The surface covered by this antibody Fv combined a hydrophobic patch, a basic helix and an acidic rim. It belonged to a gammaproteobacterial protein containing a His/Gly/Thr/Pro-type tRNA ligase C-terminal domain.

Target sequence: MLPEWIHPLPVAIATVDESVINYADTLVDLLRLADLHVLTDHSNSSVARKIKRFHQMKIPNILLVGEQEMKTHQVALRRGKSVTTIEKTKLVEQLLAYRNV

Starting antibody: VH: EVQLVESGGGLVQPGGSLRLSCAASGFSLSNTYIHWVRQAPGKGLEWVARIFASTGAPRYADSVKGRFTISADTSKNTAYLQMNSLRAEDTAVYYCARESFSFSTLLRYFDYWGQGTLVTVSS VL: DIQMTQSPSSLSASVGDRVTITCRASQDVGNDIGNELAWYQQKPGKAPKLLIYWNSRLASGVPSRFSGSGSGTDFTLTISSLQPEDFATYYCQQLDSYPFTFGQGTKVEIK

The two are predicted to dock like this:
Amino acid sequence: MLPEWIHPLPVAIATVDESVINYADTLVDLLRLADLHVLTDHSNSSVARKIKRFHQMKIPNILLVGEQEMKTHQVALRRGKSVTTIEKTKLVEQLLAYRNV
Amino acid sequence: EVQLVESGGGLVQPGGSLRLSCAASGFSLSNTYIHWVRQAPGKGLEWVARIFASTGAPRYADSVKGRFTISADTSKNTAYLQMNSLRAEDTAVYYCARESFSFSTLLRYFDYWGQGTLVTVSS
Amino acid sequence: DIQMTQSPSSLSASVGDRVTITCRASQDVGNDIGNELAWYQQKPGKAPKLLIYWNSRLASGVPSRFSGSGSGTDFTLTISSLQPEDFATYYCQQLDSYPFTFGQGTKVEIK
Repeated sequence: MLPEWIHPLPVAIATVDESVINYADTLVDLLRLADLHVLTDHSNSSVARKIKRFHQMKIPNILLVGEQEMKTHQVALRRGKSVTTIEKTKLVEQLLAYRNV
Repeated sequence: EVQLVESGGGLVQPGGSLRLSCAASGFSLSNTYIHWVRQAPGKGLEWVARIFASTGAPRYADSVKGRFTISADTSKNTAYLQMNSLRAEDTAVYYCARESFSFSTLLRYFDYWGQGTLVTVSS
Repeated sequence: DIQMTQSPSSLSASVGDRVTITCRASQDVGNDIGNELAWYQQKPGKAPKLLIYWNSRLASGVPSRFSGSGSGTDFTLTISSLQPEDFATYYCQQLDSYPFTFGQGTKVEIK
């Protein structure tokens, strides 16, 4: 696994379906303002398939976005097998903390 | 005890309308996916539609898109399928089913099904 | 759409027989952490009942004589020793992408 400060795509976003794409794009805006490159998968594929693709690309931070996350202004952050729920307003702070380790 | 009970089936003419209900008990609909699956007489299962009940986010099979509307009323713990412009090929037993899904497990399957309600579209 | 094709469409078997039903998807289903494939049992006049989820995990209350296996496009439901209550129609379902399609069913009949 490459150190996160070297990785060209440190963050990816997987959406459950089209109903949450607009919310997911607000996360893209936050990440880009923080100079974090982000890859999105808004396709009709399952979340599990999107995670597989991102793992093959060695992306360390995978954001999972569903209807519940949109409603509550949160995101599920997957790192390896670990999944934690993070408030949208804390997302950039948390990702930068991981990058500096 | 988790239960799903469908109602509202019956005989209707082509071009007619019918509203099915899926009443849930033993769990809250609010943070669940509810699906409708139909089975024509002597045939297999066909997925029709789903809703995430708390947001009302719908998804439809192409065969019913534009004619059917799925909805939910979380205060009544009930999902609905409004069927318009009915055709003979819509004749089926309609089941509602609960989907089990979470980001921590990523597991998807329909763990509880109702008993079904028969819709017959015939002149 | 992902087409799910079951084989055979029907079979006759005796109590105690080992029964194997296959399900083939028109494209890959699932991922490295599991396959998004479920198996259901349906008896005449009854709703389908979940047997197997995530390809190989038994649903609650399902006897251990049922097992699921496979990956990618090819999946198998096995009943190791058929019992009188197992005569039913069995369906596979992919939950990888919408529409969540079912196989056409396999009817297991008493010989």

Every structure and binding effect here was computed, not measured. Antibody residues carry H: or L: for the heavy or light chain, target residues have no prefix, and numbering is sequential along each chain.

With H:threonine 55 to arginine, H:phenylalanine 103 to methionine and L:serine 97 to asparagine, the predicted association seemed to deteriorate. H:Thr55 had rested against Glu67, L:Ser97 had grazed Asn44, and H:Phe103 of CDR-H3 had covered the hydrophobic patch around Val16, Val47 and Leu64. Flexible methionine may have fitted less well, but no reliable pose emerged to show it.

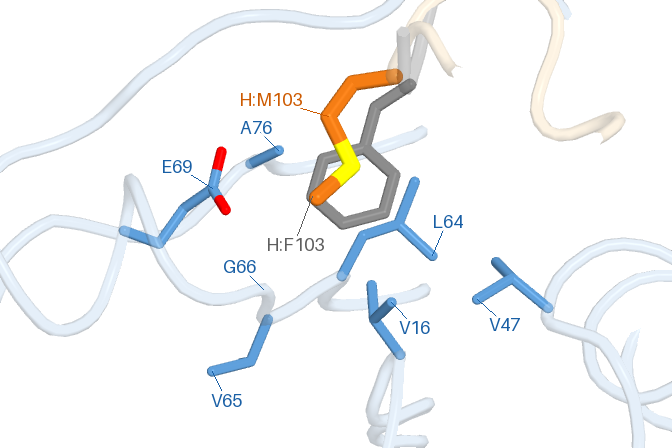
H:phenylalanine 103 to methionine near Val16, Val47 and Leu64, with the old side chain gray, the new one orange and target residues blue. Throughout, dashed lines are the polar contacts of just the one model drawn; the text counts only contacts that most of the models share.

In the screen, H:phenylalanine 103 to leucine with H:serine 104 to leucine was predicted to weaken binding. The pair removed the ring from the patch and added bulk where serine had only brushed Val83. With the new geometry uncertain, either could have been responsible.

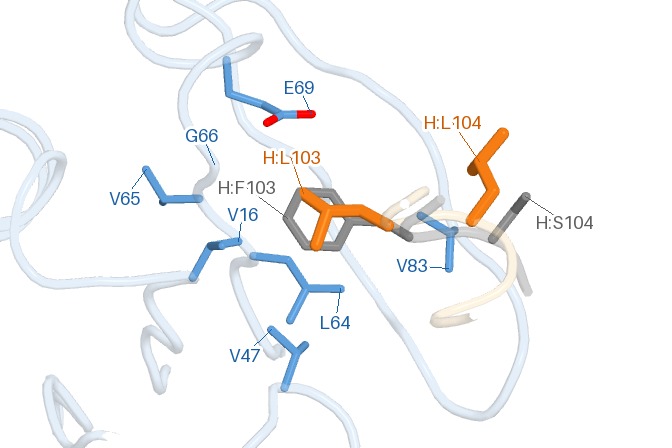
H:phenylalanine 103 to leucine and H:serine 104 to leucine near Val47, Leu64 and Val83.

The candidate with H:serine 54 to tryptophan, H:threonine 55 to aspartate and L:glutamate 36 to threonine performed worse in the model than the working design, the best one so far. Its placement was unresolved. Aspartate may have repelled Glu67, tryptophan may have crowded Lys71, and threonine may have been too short to keep L:Glu36's hydrogen bond to Ser46.

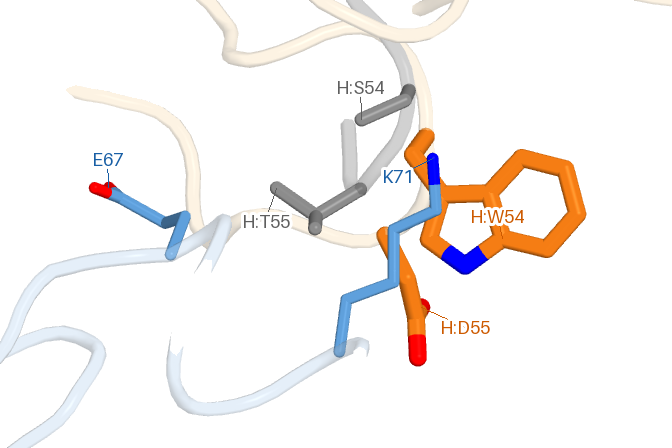
H:threonine 55 to aspartate and H:serine 54 to tryptophan beside Glu67 and Lys71.

With L:valine 29 to isoleucine and L:glycine 34 to alanine, modelled association appeared to decline. In CDR-L1, valine had scarcely reached Arg49 and glycine had no lasting contact, so the old contacts offered no explanation, and the new ones were uncertain.

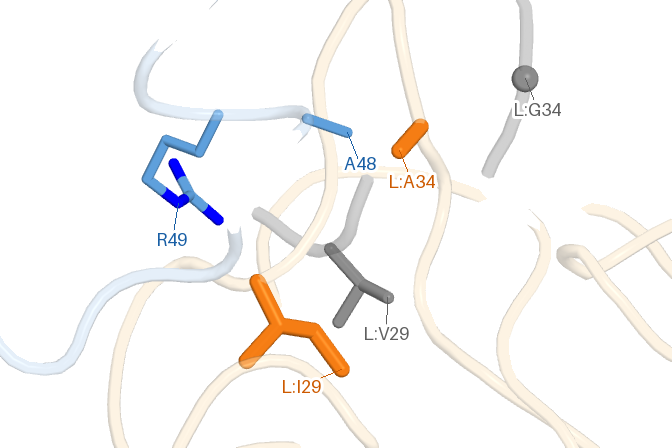
L:valine 29 to isoleucine and L:glycine 34 to alanine near Ala48 and Arg49.

Pairing L:valine 29 to isoleucine with L:serine 56 to aspartate was predicted to weaken binding. L:Ser56 of CDR-L2 had no regular target partner, and the candidate gave no dependable pose. The recurring isoleucine came under suspicion, although it was never tested alone.

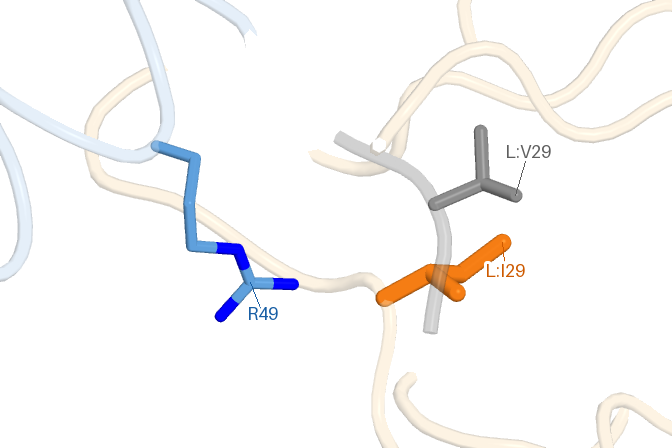
L:valine 29 to isoleucine beside Arg49.

The form with H:phenylalanine 103 to glycine and L:glycine 30 to leucine was computed to perform far worse than the working design. It could not be placed reliably. L:Gly30 had merely grazed Arg49, so stripping the side chain from the hydrophobic patch seemed the likelier cause.

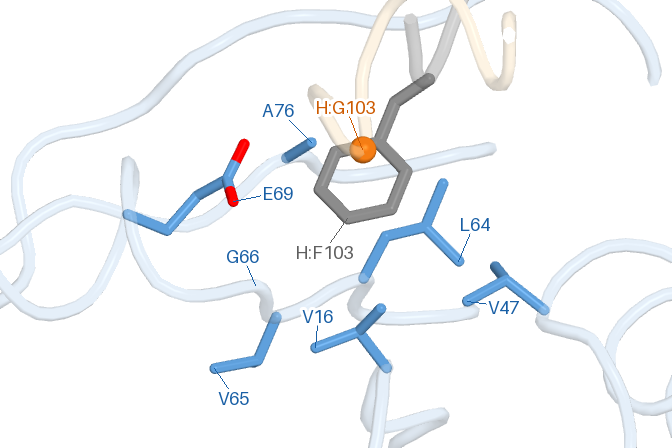
H:phenylalanine 103 to glycine near Val16, Val47 and Leu64.

With L:glutamate 36 to arginine, L:aspartate 96 to threonine and L:tyrosine 98 to lysine, predicted association deteriorated sharply. Both acids had hydrogen-bonded to Ser46, L:Asp96 had formed a salt bridge with Arg49, and L:Tyr98 a backbone hydrogen bond with Asn44. No firm pose resulted, but exchanging acids for positive charges probably suited the basic helix poorly.

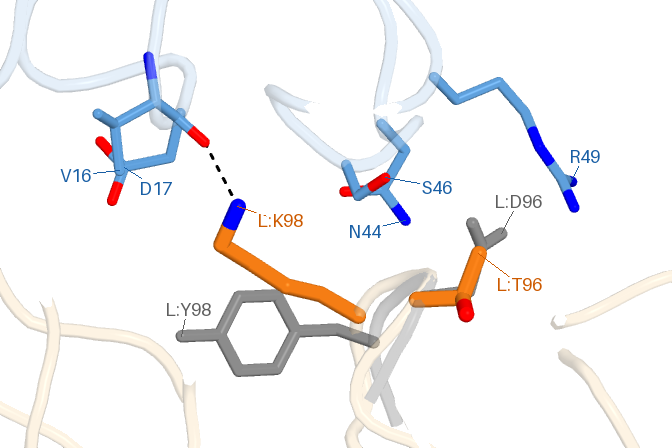
L:aspartate 96 to threonine and L:tyrosine 98 to lysine near Asn44, Ser46 and Arg49.

L:glycine 34 to alanine with L:aspartate 96 to glutamate was predicted to strengthen binding greatly. Alanine lay against Ala48 and Arg49, where glycine had made no steady contact. In CDR-L3, glutamate kept aspartate's hydrogen bonds to Ser46 and its salt bridge with Arg49, while adding a bond to the Ser46 backbone and packing against both residues. Its extra methylene plausibly improved its reach, though the replacements were not separated. L:Asp28 also gained a salt bridge with Arg49, and this candidate became the working design.

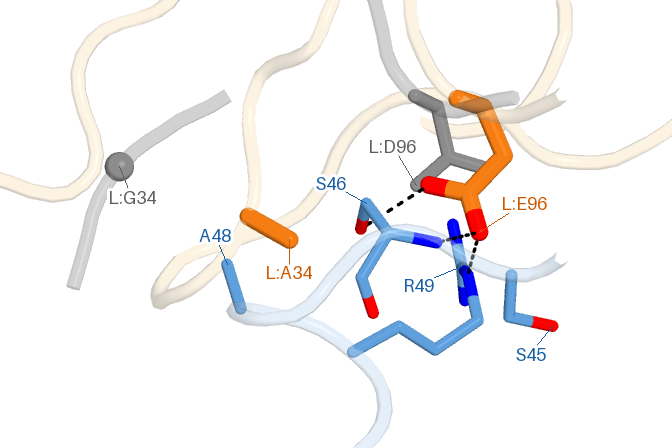
L:aspartate 96 to glutamate and L:glycine 34 to alanine near Ser46, Ala48 and Arg49.

The candidate with H:serine 54 to proline, H:alanine 57 to serine and L:serine 97 to tyrosine performed far worse in prediction than the new working design. The heavy-chain pair had only skimmed the target, while L:Ser97 had sat against Asn44. Tyrosine may have been too large there, or proline may have distorted CDR-H2; no trustworthy structure settled the matter.

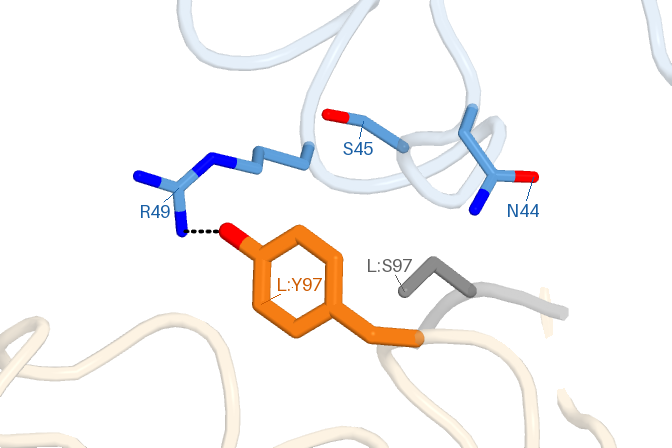
L:serine 97 to tyrosine near Asn44, Ser45 and Arg49.

With H:arginine 59 to valine, H:phenylalanine 103 to leucine and L:isoleucine 33 to glutamate, modelled association seemed to improve. Valine gave up salt bridges with Asp17 and Glu18. Leucine held Val47, Leu64, Val65 and Glu69 but released Val16 and Ala76, while H:Phe101 picked up Val16, H:Leu106 reached Val47 and H:Thr55 hydrogen-bonded to Glu67. L:Glu33 lay against Lys52 as isoleucine had, now with a complementary charge. Leucine's different showing alongside H:Leu104 suggested that its companions mattered. All three replacements were kept.

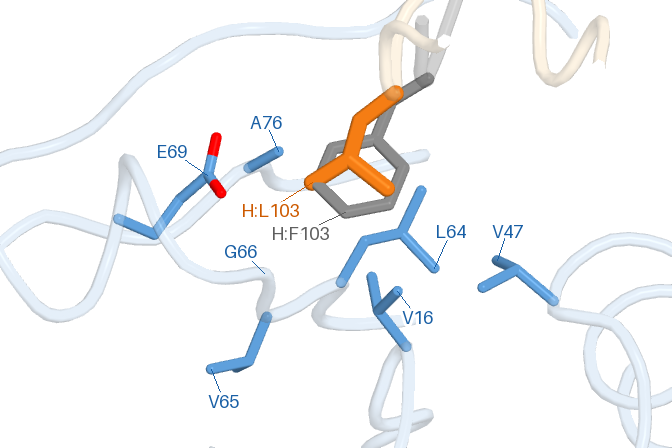
H:phenylalanine 103 to leucine near Val16, Val47, Leu64 and Glu69.

H:phenylalanine 52 to arginine with L:aspartate 28 to isoleucine was predicted to weaken binding severely. The ring had rested on Glu67 and Gln68, and the aspartate had held Arg49 through a salt bridge and a backbone hydrogen bond. The new arrangement was uncertain, but isoleucine could not supply that charge pairing.

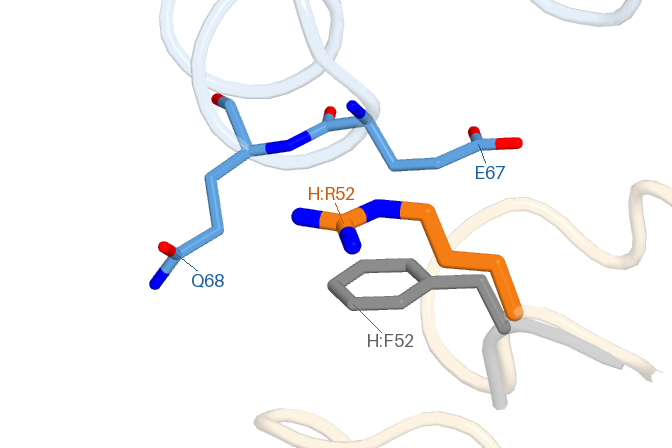
H:phenylalanine 52 to arginine near Glu67 and Gln68, laid onto the earlier design's pose.

The form with H:tyrosine 33 to leucine and L:glutamate 96 to aspartate fared far worse computationally than the working design. It yielded no convincing pose. The result fitted a preference for the longer acid at Ser46 and Arg49, although losing the tyrosine that had leaned on Glu67 could also have contributed.

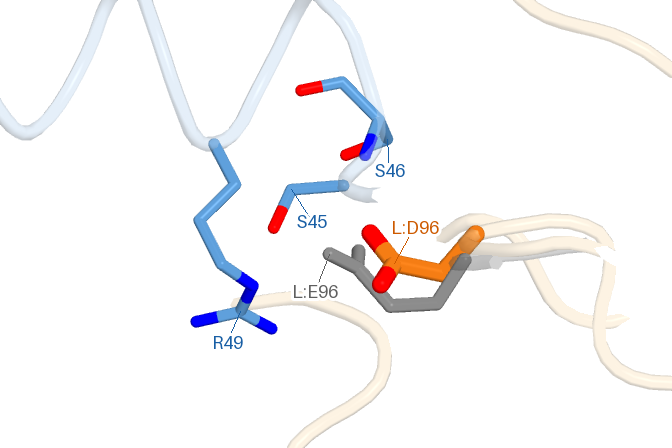
L:glutamate 96 to aspartate near Ser46 and Arg49, overlaid on the earlier design's pose.

With H:serine 54 to glutamine and L:glutamate 96 to leucine, predicted association fell steeply. Serine had nestled against Lys71, where glutamine might need more room. Leucine lacked the carboxylate that had engaged Ser46 and Arg49, a plausible cost, though the complex remained unresolved.

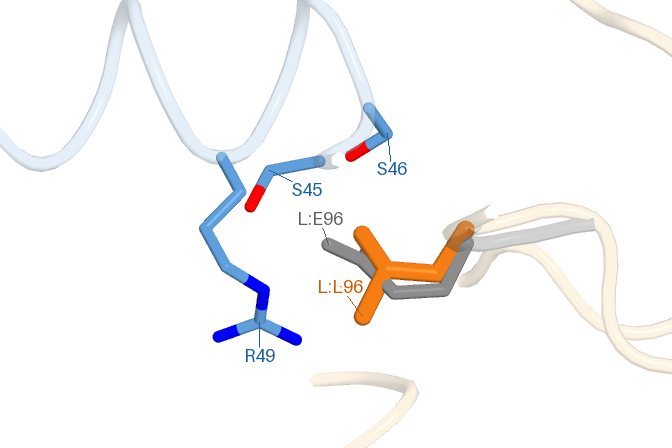
L:glutamate 96 to leucine near Ser46 and Arg49, superimposed on the earlier design's pose.

H:phenylalanine 52 to tyrosine with L:asparagine 31 to aspartate was predicted to strengthen binding. Tyrosine stayed against Glu67 and hydrogen-bonded to Gln68. Aspartate kept asparagine's contact with Lys52 and added salt bridges to it and to Arg49. Backbone hydrogen bonding to Arg49 shifted from L:Asp28 to L:Val29 and L:Ala34, and L:Glu36 bonded to Ser46, although L:Glu96 lost its packing there. Each replacement preserved shape while adding polar interactions, which may explain the gain. Both entered the working design.

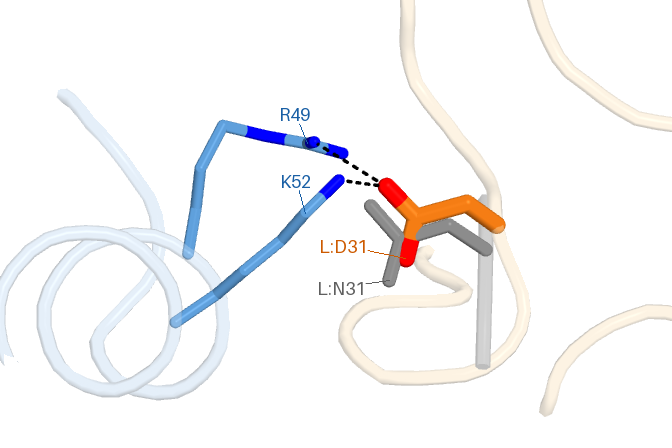
L:asparagine 31 to aspartate beside Arg49 and Lys52.

The candidate with L:serine 97 to proline and L:tyrosine 98 to phenylalanine performed far worse in the model than the working design. Both positions still met Asn44, but phenylalanine lost tyrosine's contact with Asp17. Although L:Glu96 gained packing against Ser45 and Ser46, Arg49 lost its salt bridge with L:Asp31 and its backbone bond with L:Val29, suggesting that the disturbance spread to CDR-L1.

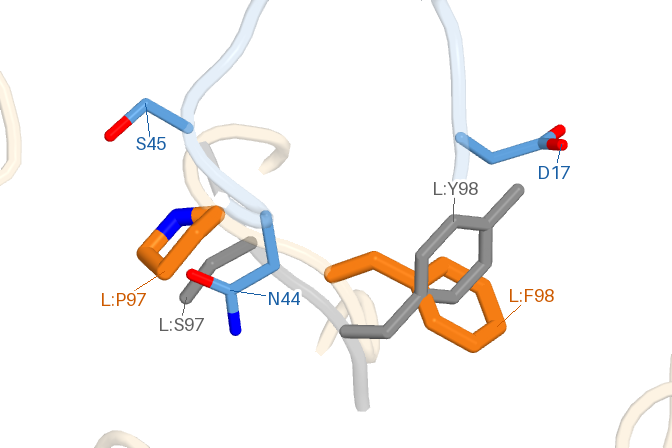
L:tyrosine 98 to phenylalanine and L:serine 97 to proline near Asp17, Asn44 and Ser45.

With H:tyrosine 52 to glutamine and H:leucine 106 to phenylalanine, computed association seemed to deteriorate greatly. Glutamine still touched Glu67 but dropped the hydrogen bond to Gln68. Phenylalanine kept Val47 and Ile51 while trading Ala48 for Leu64. L:Asp28 regained its backbone bond to Arg49, but L:Ala34 lost its own, and L:Glu36 lost its bond to Ser46, perhaps because the larger ring shifted the fit.

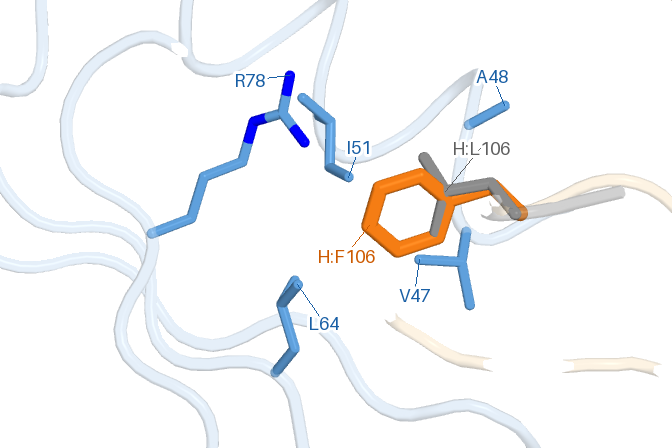
H:leucine 106 to phenylalanine among Val47, Ala48, Ile51 and Leu64.

The best design overall carried H:Tyr52, H:Val59, H:Leu103, L:Asp31, L:Glu33, L:Ala34 and L:Glu96, and was predicted to bind far better than the starting antibody.

Final sequence: VH: EVQLVESGGGLVQPGGSLRLSCAASGFSLSNTYIHWVRQAPGKGLEWVARIYASTGAPVYADSVKGRFTISADTSKNTAYLQMNSLRAEDTAVYYCARESFSLSTLLRYFDYWGQGTLVTVSS VL: DIQMTQSPSSLSASVGDRVTITCRASQDVGDDEANELAWYQQKPGKAPKLLIYWNSRLASGVPSRFSGSGSGTDFTLTISSLQPEDFATYYCQQLESYPFTFGQGTKVEIK

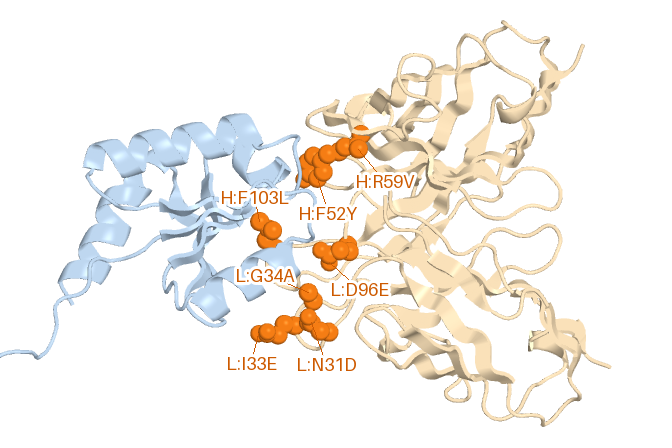
The whole final complex, with the target pale blue, the antibody pale orange and side chains that differ from the start as orange spheres.

The predictions favored an acidic light chain facing Ser46, Arg49 and Lys52: glutamate at L:96, supported by acids at L:28, L:31, L:33 and L:36, with a small alanine at L:34. They favored hydrophobic cover for Val16, Val47, Ile51 and Leu64, shared among H:Phe101, H:Leu103 and H:Leu106. At the rim, they preferred a hydrogen-bonding aromatic at H:52, small polar residues at H:54, H:55 and L:97, and tyrosine at L:98, with H:Arg50 paired to Asp17. Because replacements always came in groups, the warnings remained inferences: avoid removing acids or adding positive charge near Arg49, emptying H:103, enlarging H:106 or L:97, and giving up the ring at H:52.